Target, a phospholipid N-methyltransferase from Paenibacillus (possibly one domain of it): MKSNDSLLFLRSFVKSPKIVGSIVPSSRFLAKTMVKQAIWQEATAVAELGAGTGAITRYIQKNAHENTKVMLFEMDQTMRSMLQNEYPNFTSHPNAATLLNTMKNEGIHELDYIFSGLPFFNFERTLRDTLIEQIYHALKPGGQFIAFQYSLQMKKAGH

Starting design, a 65-residue minibinder: DLLDLLDEIFDSFDPDEDAALLKLTPYVEDGFLIFEVTVEFYRYDDDGNLILVDRRTYIYAGPIR

A model of the two together, with the target as the first chain:
Amino acid sequence: MKSNDSLLFLRSFVKSPKIVGSIVPSSRFLAKTMVKQAIWQEATAVAELGAGTGAITRYIQKNAHENTKVMLFEMDQTMRSMLQNEYPNFTSHPNAATLLNTMKNEGIHELDYIFSGLPFFNFERTLRDTLIEQIYHALKPGGQFIAFQYSLQMKKAGH
Amino acid sequence: DLLDLLDEIFDSFDPDEDAALLKLTPYVEDGFLIFEVTVEFYRYDDDGNLILVDRRTYIYAGPIR
Repeated sequence: MKSNDSLLFLRSFVKSPKIVGSIVPSSRFLAKTMVKQAIWQEATAVAELGAGTGAITRYIQKNAHENTKVMLFEMDQTMRSMLQNEYPNFTSHPNAATLLNTMKNEGIHELDYIFSGLPFFNFERTLRDTLIEQIYHALKPGGQFIAFQYSLQMKKAGH
Repeated sequence: DLLDLLDEIFDSFDPDEDAALLKLTPYVEDGFLIFEVTVEFYRYDDDGNLILVDRRTYIYAGPIR
């Protein structure tokens, strides 16, 4: 019911790979599909919400122009430290619900794209409302928030 | 509101669909929150590749709050 419960659900989903037995090949296809939604030659700033182990992040790095600013959001301190070591040219931050404040501190006024690996539909309504408001104000007009959901995650959120 | 729309869209997951891609594109018009909402539904083929099986596009216009 709190953000900690959402993170625990995500960890349980990842720890049960046989439930989603094709996840490794399929998550690469999902990550590629998400990242391909962006026109990288025009992108000046992007964010990733719920970067985790970097499954989407690696494709962001492959596609982003050298001058594209990338902010990664991951609440788990251990994963965040690993992301900073693996992607030293990106910045890493803990709380996606403070996206606008983080942008201000980084001197970024608006984003072209926001990629999300968060189980958005499993979050409590109040957190979802906060994230939507942050996303709306963070994106350029015509920019995109891009998220992916497995059907298993959606069905479990119903309980 | 927008979250209610999203809940209705994702409640319509077909048992044969494995994943969905959500895209939200914001616009500003006269103090209303406007999102173009696109949802693409996928299933896995026998090799684990994603196959697009449905795409839906909506325009949501509502109060910011």

The site centered on the target strand running from Q144 to Y150. The binder's first strand paired with it, through backbone hydrogen bonds from binder D18, A20, L22 and L24 to target S151, Q149, A147 and F145. On one side, the binder's helix lay against target F121, R125 and R128. On the other, binder side chains reached target L30, M34 and Q37. All structures, and every gain, loss or lack of change described here, were estimated by computation rather than measured.

The first design combined L6Y and F13V, and the modelled interface deteriorated sharply. Binder Y6 added target F120 and I132 to the leucine's contact with F121, but V13 lost the phenylalanine's packing on target S151 and M154, and the pose shifted. Either a crowded helix or an underfilled loop could have been responsible.

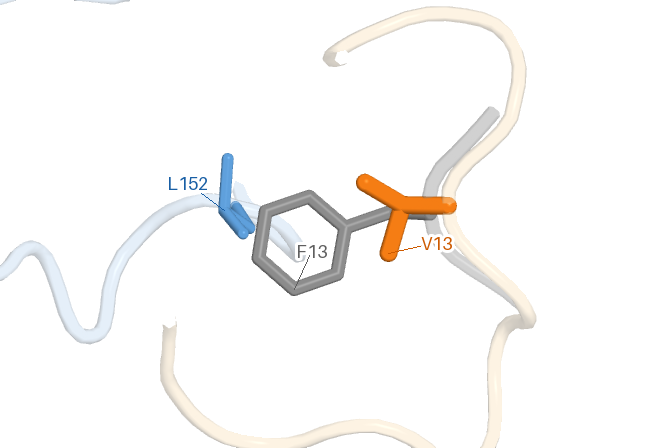
F13V near target L152, with the old binder laid onto the new pose; old side chains are gray, new ones orange and target residues blue. These views use one predicted model apiece and draw its polar contacts as dashes; only those that persist from model to model count as bonds in the text.

E17H left predicted affinity about the same. The binder's loop glutamate had made a backbone hydrogen bond to target S151, whereas histidine only grazed that residue. The pose moved, with contacts gained and lost elsewhere, and the starting sequence remained the working design.

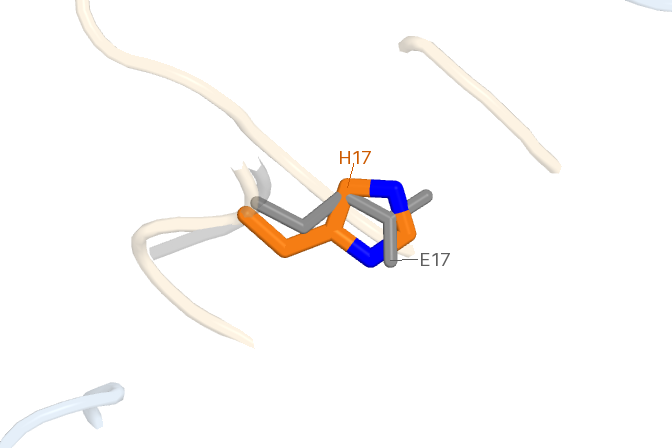
E17H, with the old binder laid onto the new pose and no target residue near enough to draw.

With D7E and L24M together, computed binding was essentially unchanged. Binder E7 kept the salt bridge to target R128 and also reached F121. In the binder's first strand, M24 retained the leucine's backbone bond and packing with target F145. The pair was not adopted.

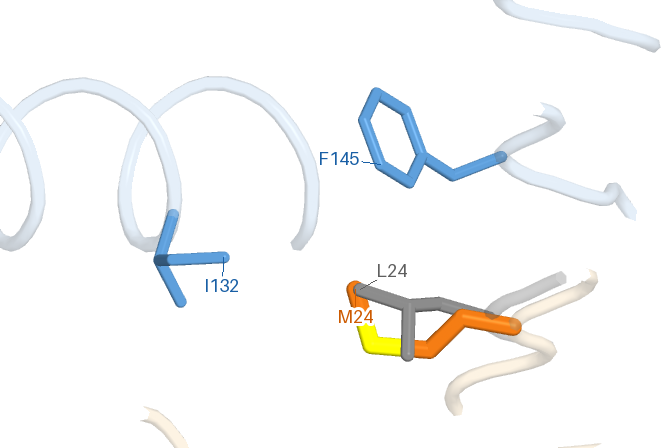
L24M beside target I132 and F145.

L24M alone was predicted to stabilize the complex and gave the new working design. Position 24 again had the same contacts, while binder L22 gained packing on target F145 and a few contacts elsewhere were lost. Flexible methionine may have let the hydrophobic side chains settle better around that ring. The comparison with the previous design suggested that D7E had offset the benefit.

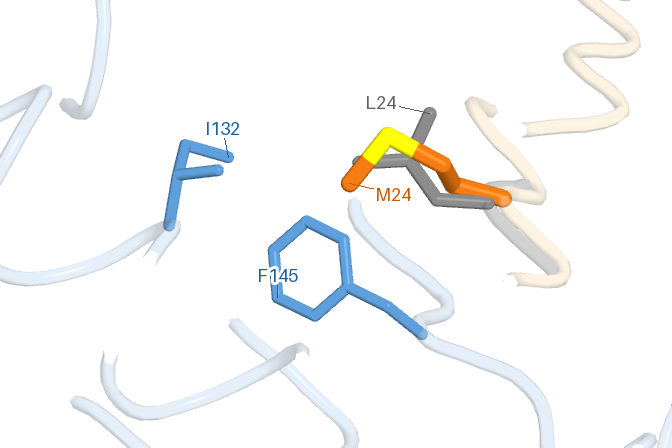
L24M on its own, with target I132 and F145.

Predicted affinity was lower with L6I. The binder's helix still packed on target F121 through this position, but binder L3 lost target F120 and binder F13 lost target M154. Isoleucine branches close to the backbone and suits helices less well than leucine, which may have disturbed the nearby packing.

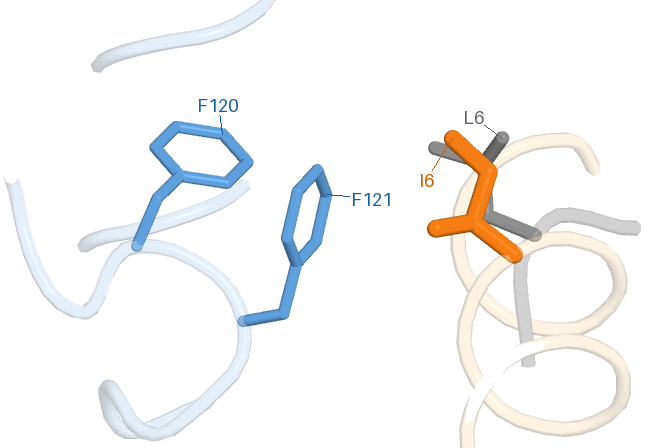
L6I next to target F120 and F121.

L3Y with F13Q was strongly disfavored by the calculation. In the binder's helix, L3 had nestled among target F120, R125, R128 and D129. Tyrosine instead packed on R128 and I132 and hydrogen-bonded to the R128 backbone. Binder Q13 kept target S151 but lost M154. Both mutations made a hydrophobic position more polar, and their costs could not be separated.

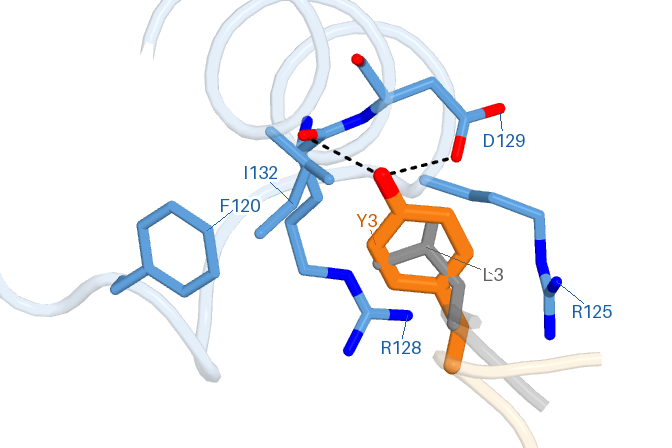
L3Y among target F120, R125, R128, D129 and I132.

D14K and A19V came next, and computed binding went up substantially. Binder D14, in a loop, had only brushed target K155, and K14 made no lasting contact. In the first strand, A19 had touched only target Y150, whereas valine also packed on L30 and F148. A larger hydrophobic residue well suited to strands was the likelier source of the gain, although neither mutation was tested alone. Both joined L24M in the working design.

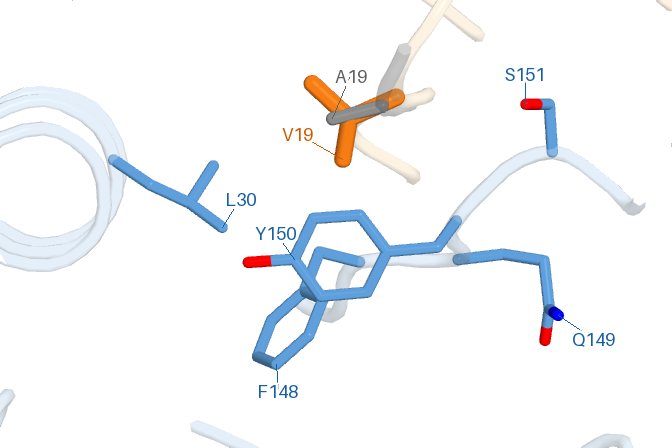
A19V with target L30, F148, Q149, Y150 and S151.

R65K was neutral in the calculation and was not kept. The binder's C-terminal arginine had formed a salt bridge with target E133, while lysine merely packed against it. That bridge at the flexible end of the chain appeared to contribute little.

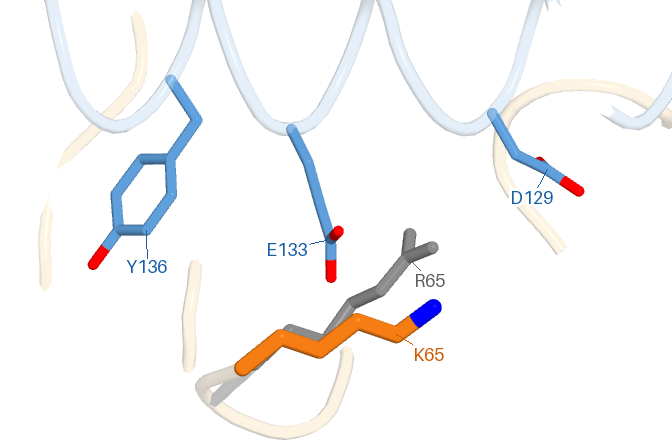
R65K near target D129, E133 and Y136.

A20P was predicted to destabilize the complex severely. Binder P20 kept a backbone bond with target Q149 and added packing there, but the pose shifted. Binder D18 lost its backbone pairing with target S151, and binder F13 left target Y150 and S151. Proline has a constrained backbone and no amide hydrogen, so it probably distorted the paired strand.

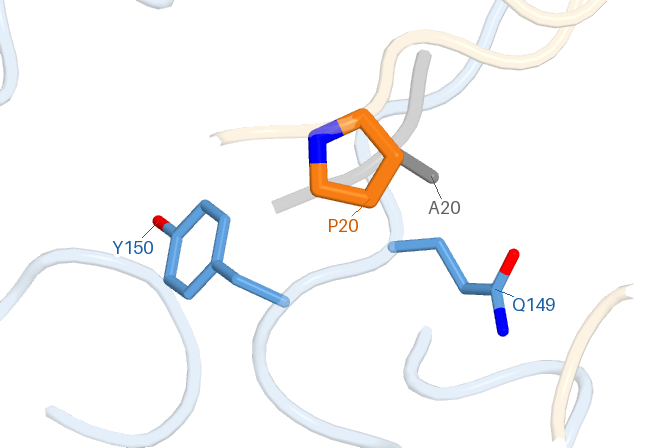
A20P beside target Q149 and Y150.

The modelled interface deteriorated with L21N. This binder strand residue had packed on target M34 and Q37. Asparagine replaced that packing with hydrogen bonds to Q37 and the A147 backbone, and binder L22 lost its packing on target A147. The new polar bonds apparently did not repay the loss of hydrophobic contact.

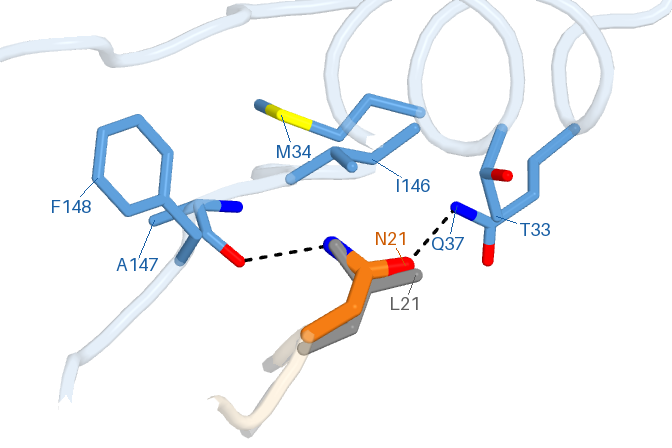
L21N among target T33, M34, Q37, I146, A147 and F148.

Computed binding went down when D4S and D7N were combined. The aspartates on the binder's helix had formed salt bridges with target R125 and R128, respectively. S4 made no persistent contact, and N7 kept only a hydrogen bond to R128. Losing negative charge opposite these arginines was the probable cause, though each mutation's share was unknown.

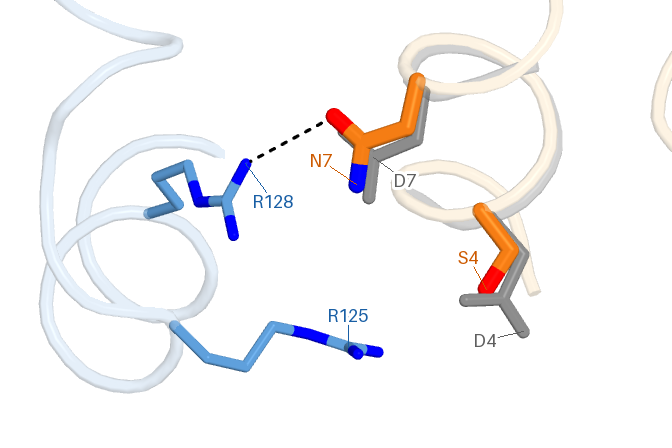
D4S and D7N facing target R125 and R128.

For F13G with L22Q, predicted affinity was much lower. Binder F13 had covered target Q149, Y150 and S151, while glycine scarcely reached L152 and K156. Binder Q22 kept the backbone bond to target A147 but gave up the leucine's packing on F121, F145 and A147. Either loss of hydrophobic surface could have mattered, and the strand pairing did not make up for them.

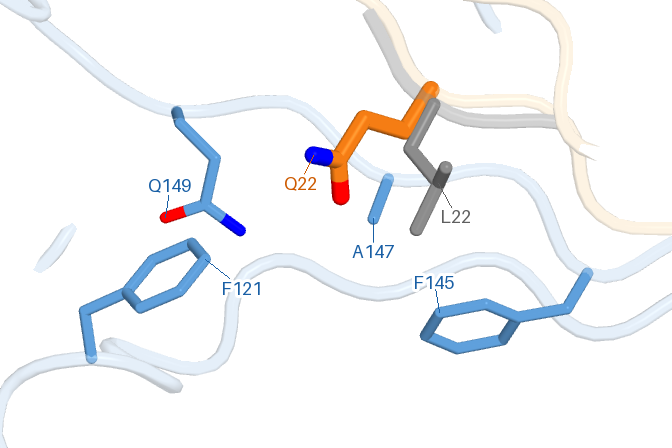
L22Q with target F121, F145, A147 and Q149.

D7L was disfavored by the calculation. The binder lost its salt bridge to target R128, and leucine made only glancing contact with F121. Farther away, binder V19 lost target F148. This single mutation supported the inference that position 7 was better served by a short acidic side chain than by a hydrophobic one.

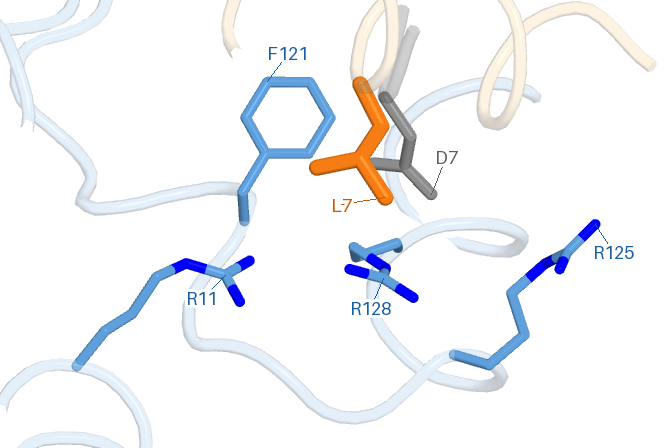
D7L near target R11, F121, R125 and R128.

K23I made no appreciable difference to computed binding, so the working design stood. In the binder's strand, lysine had hydrogen-bonded to target Q37 and packed against it. Isoleucine lost the bond but packed on both Q37 and Q144, which may have been an even exchange.

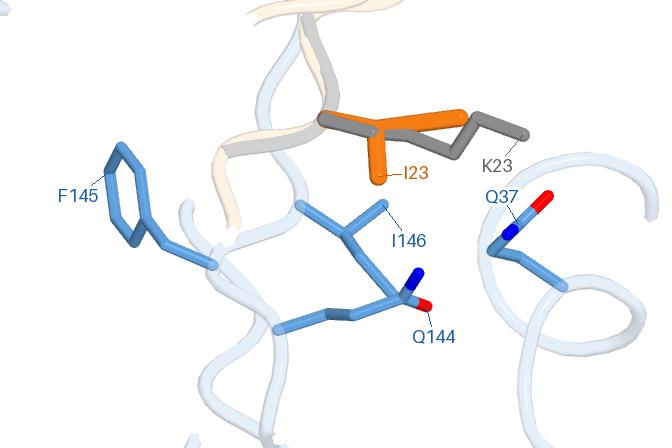
K23I beside target Q37, Q144, F145 and I146.

V19S lowered predicted affinity. Binder S19 touched target Y150 but no longer L30 or F148, just as the original alanine had. A small polar side chain presumably left this hydrophobic patch underfilled, consistent with valine having contributed to the earlier gain.

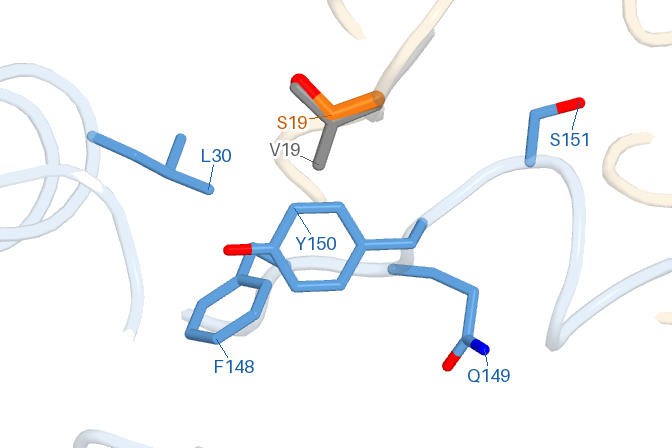
V19S with target L30, F148, Q149, Y150 and S151.

With F10Y and Y44I, the modelled interface neither improved nor deteriorated. On the binder's helix, Y10 kept target F121 and Q149 and added K155. On its second strand, I44 largely lost the tyrosine's packing on target S26 and M154. Both changes may have been tolerated, or their effects may have cancelled, and they were not carried forward.

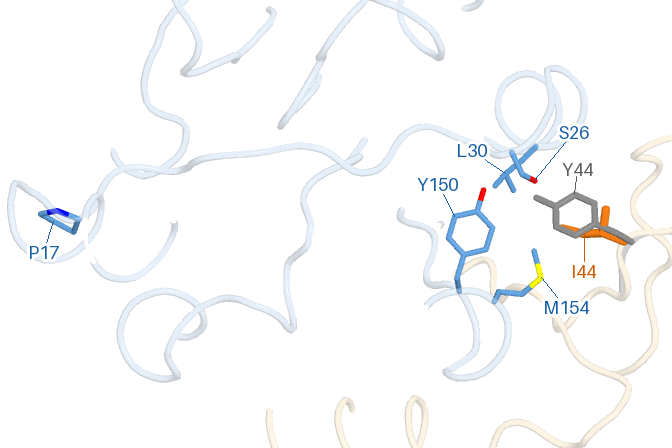
Y44I near target P17, S26, L30, Y150 and M154.

The best design overall carried D14K, A19V and L24M. It was strongly favored over the start by the calculation, and its interface was predicted with confidence.

Final design: DLLDLLDEIFDSFKPDEDVALLKMTPYVEDGFLIFEVTVEFYRYDDDGNLILVDRRTYIYAGPIR

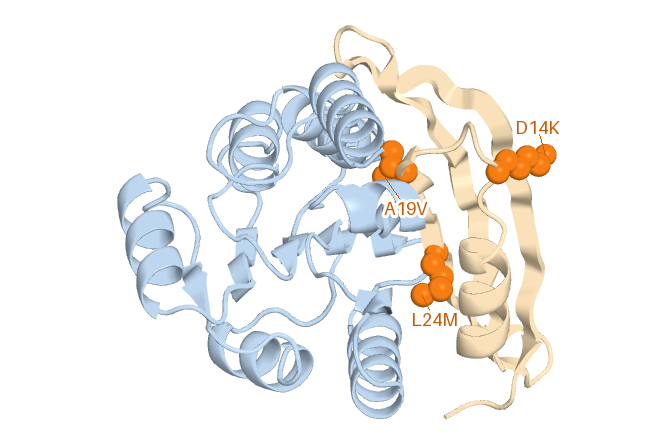
The final complex, with the target pale blue, the binder pale orange and side chains that differ from the start as orange spheres.

For this target, the predictions favored an undistorted binder strand at positions 18 to 24, paired with the target between F145 and S151 and carrying hydrophobic side chains on both faces. Valine at binder position 19 reached target L30, F148 and Y150, leucine at 21 lay on M34 and Q37, and methionine at 24 met F145. Binder L22 also packed on target F145, as well as F121, though it was only changed alongside another mutation.

In the binder's helix, the calculations preferred leucine to isoleucine at 6, against target F121, and aspartate at 7, opposite R128. Binder L3, D4 and the loop residue F13 also looked worth keeping, with the caveat that the evidence came from paired mutations. Binder positions 17, 23 and 65 tolerated the substitutions tried. The predictions argued against proline at 20, small or polar residues in place of the strand's hydrophobic contacts, and removing the negative charge that faced the target's arginines.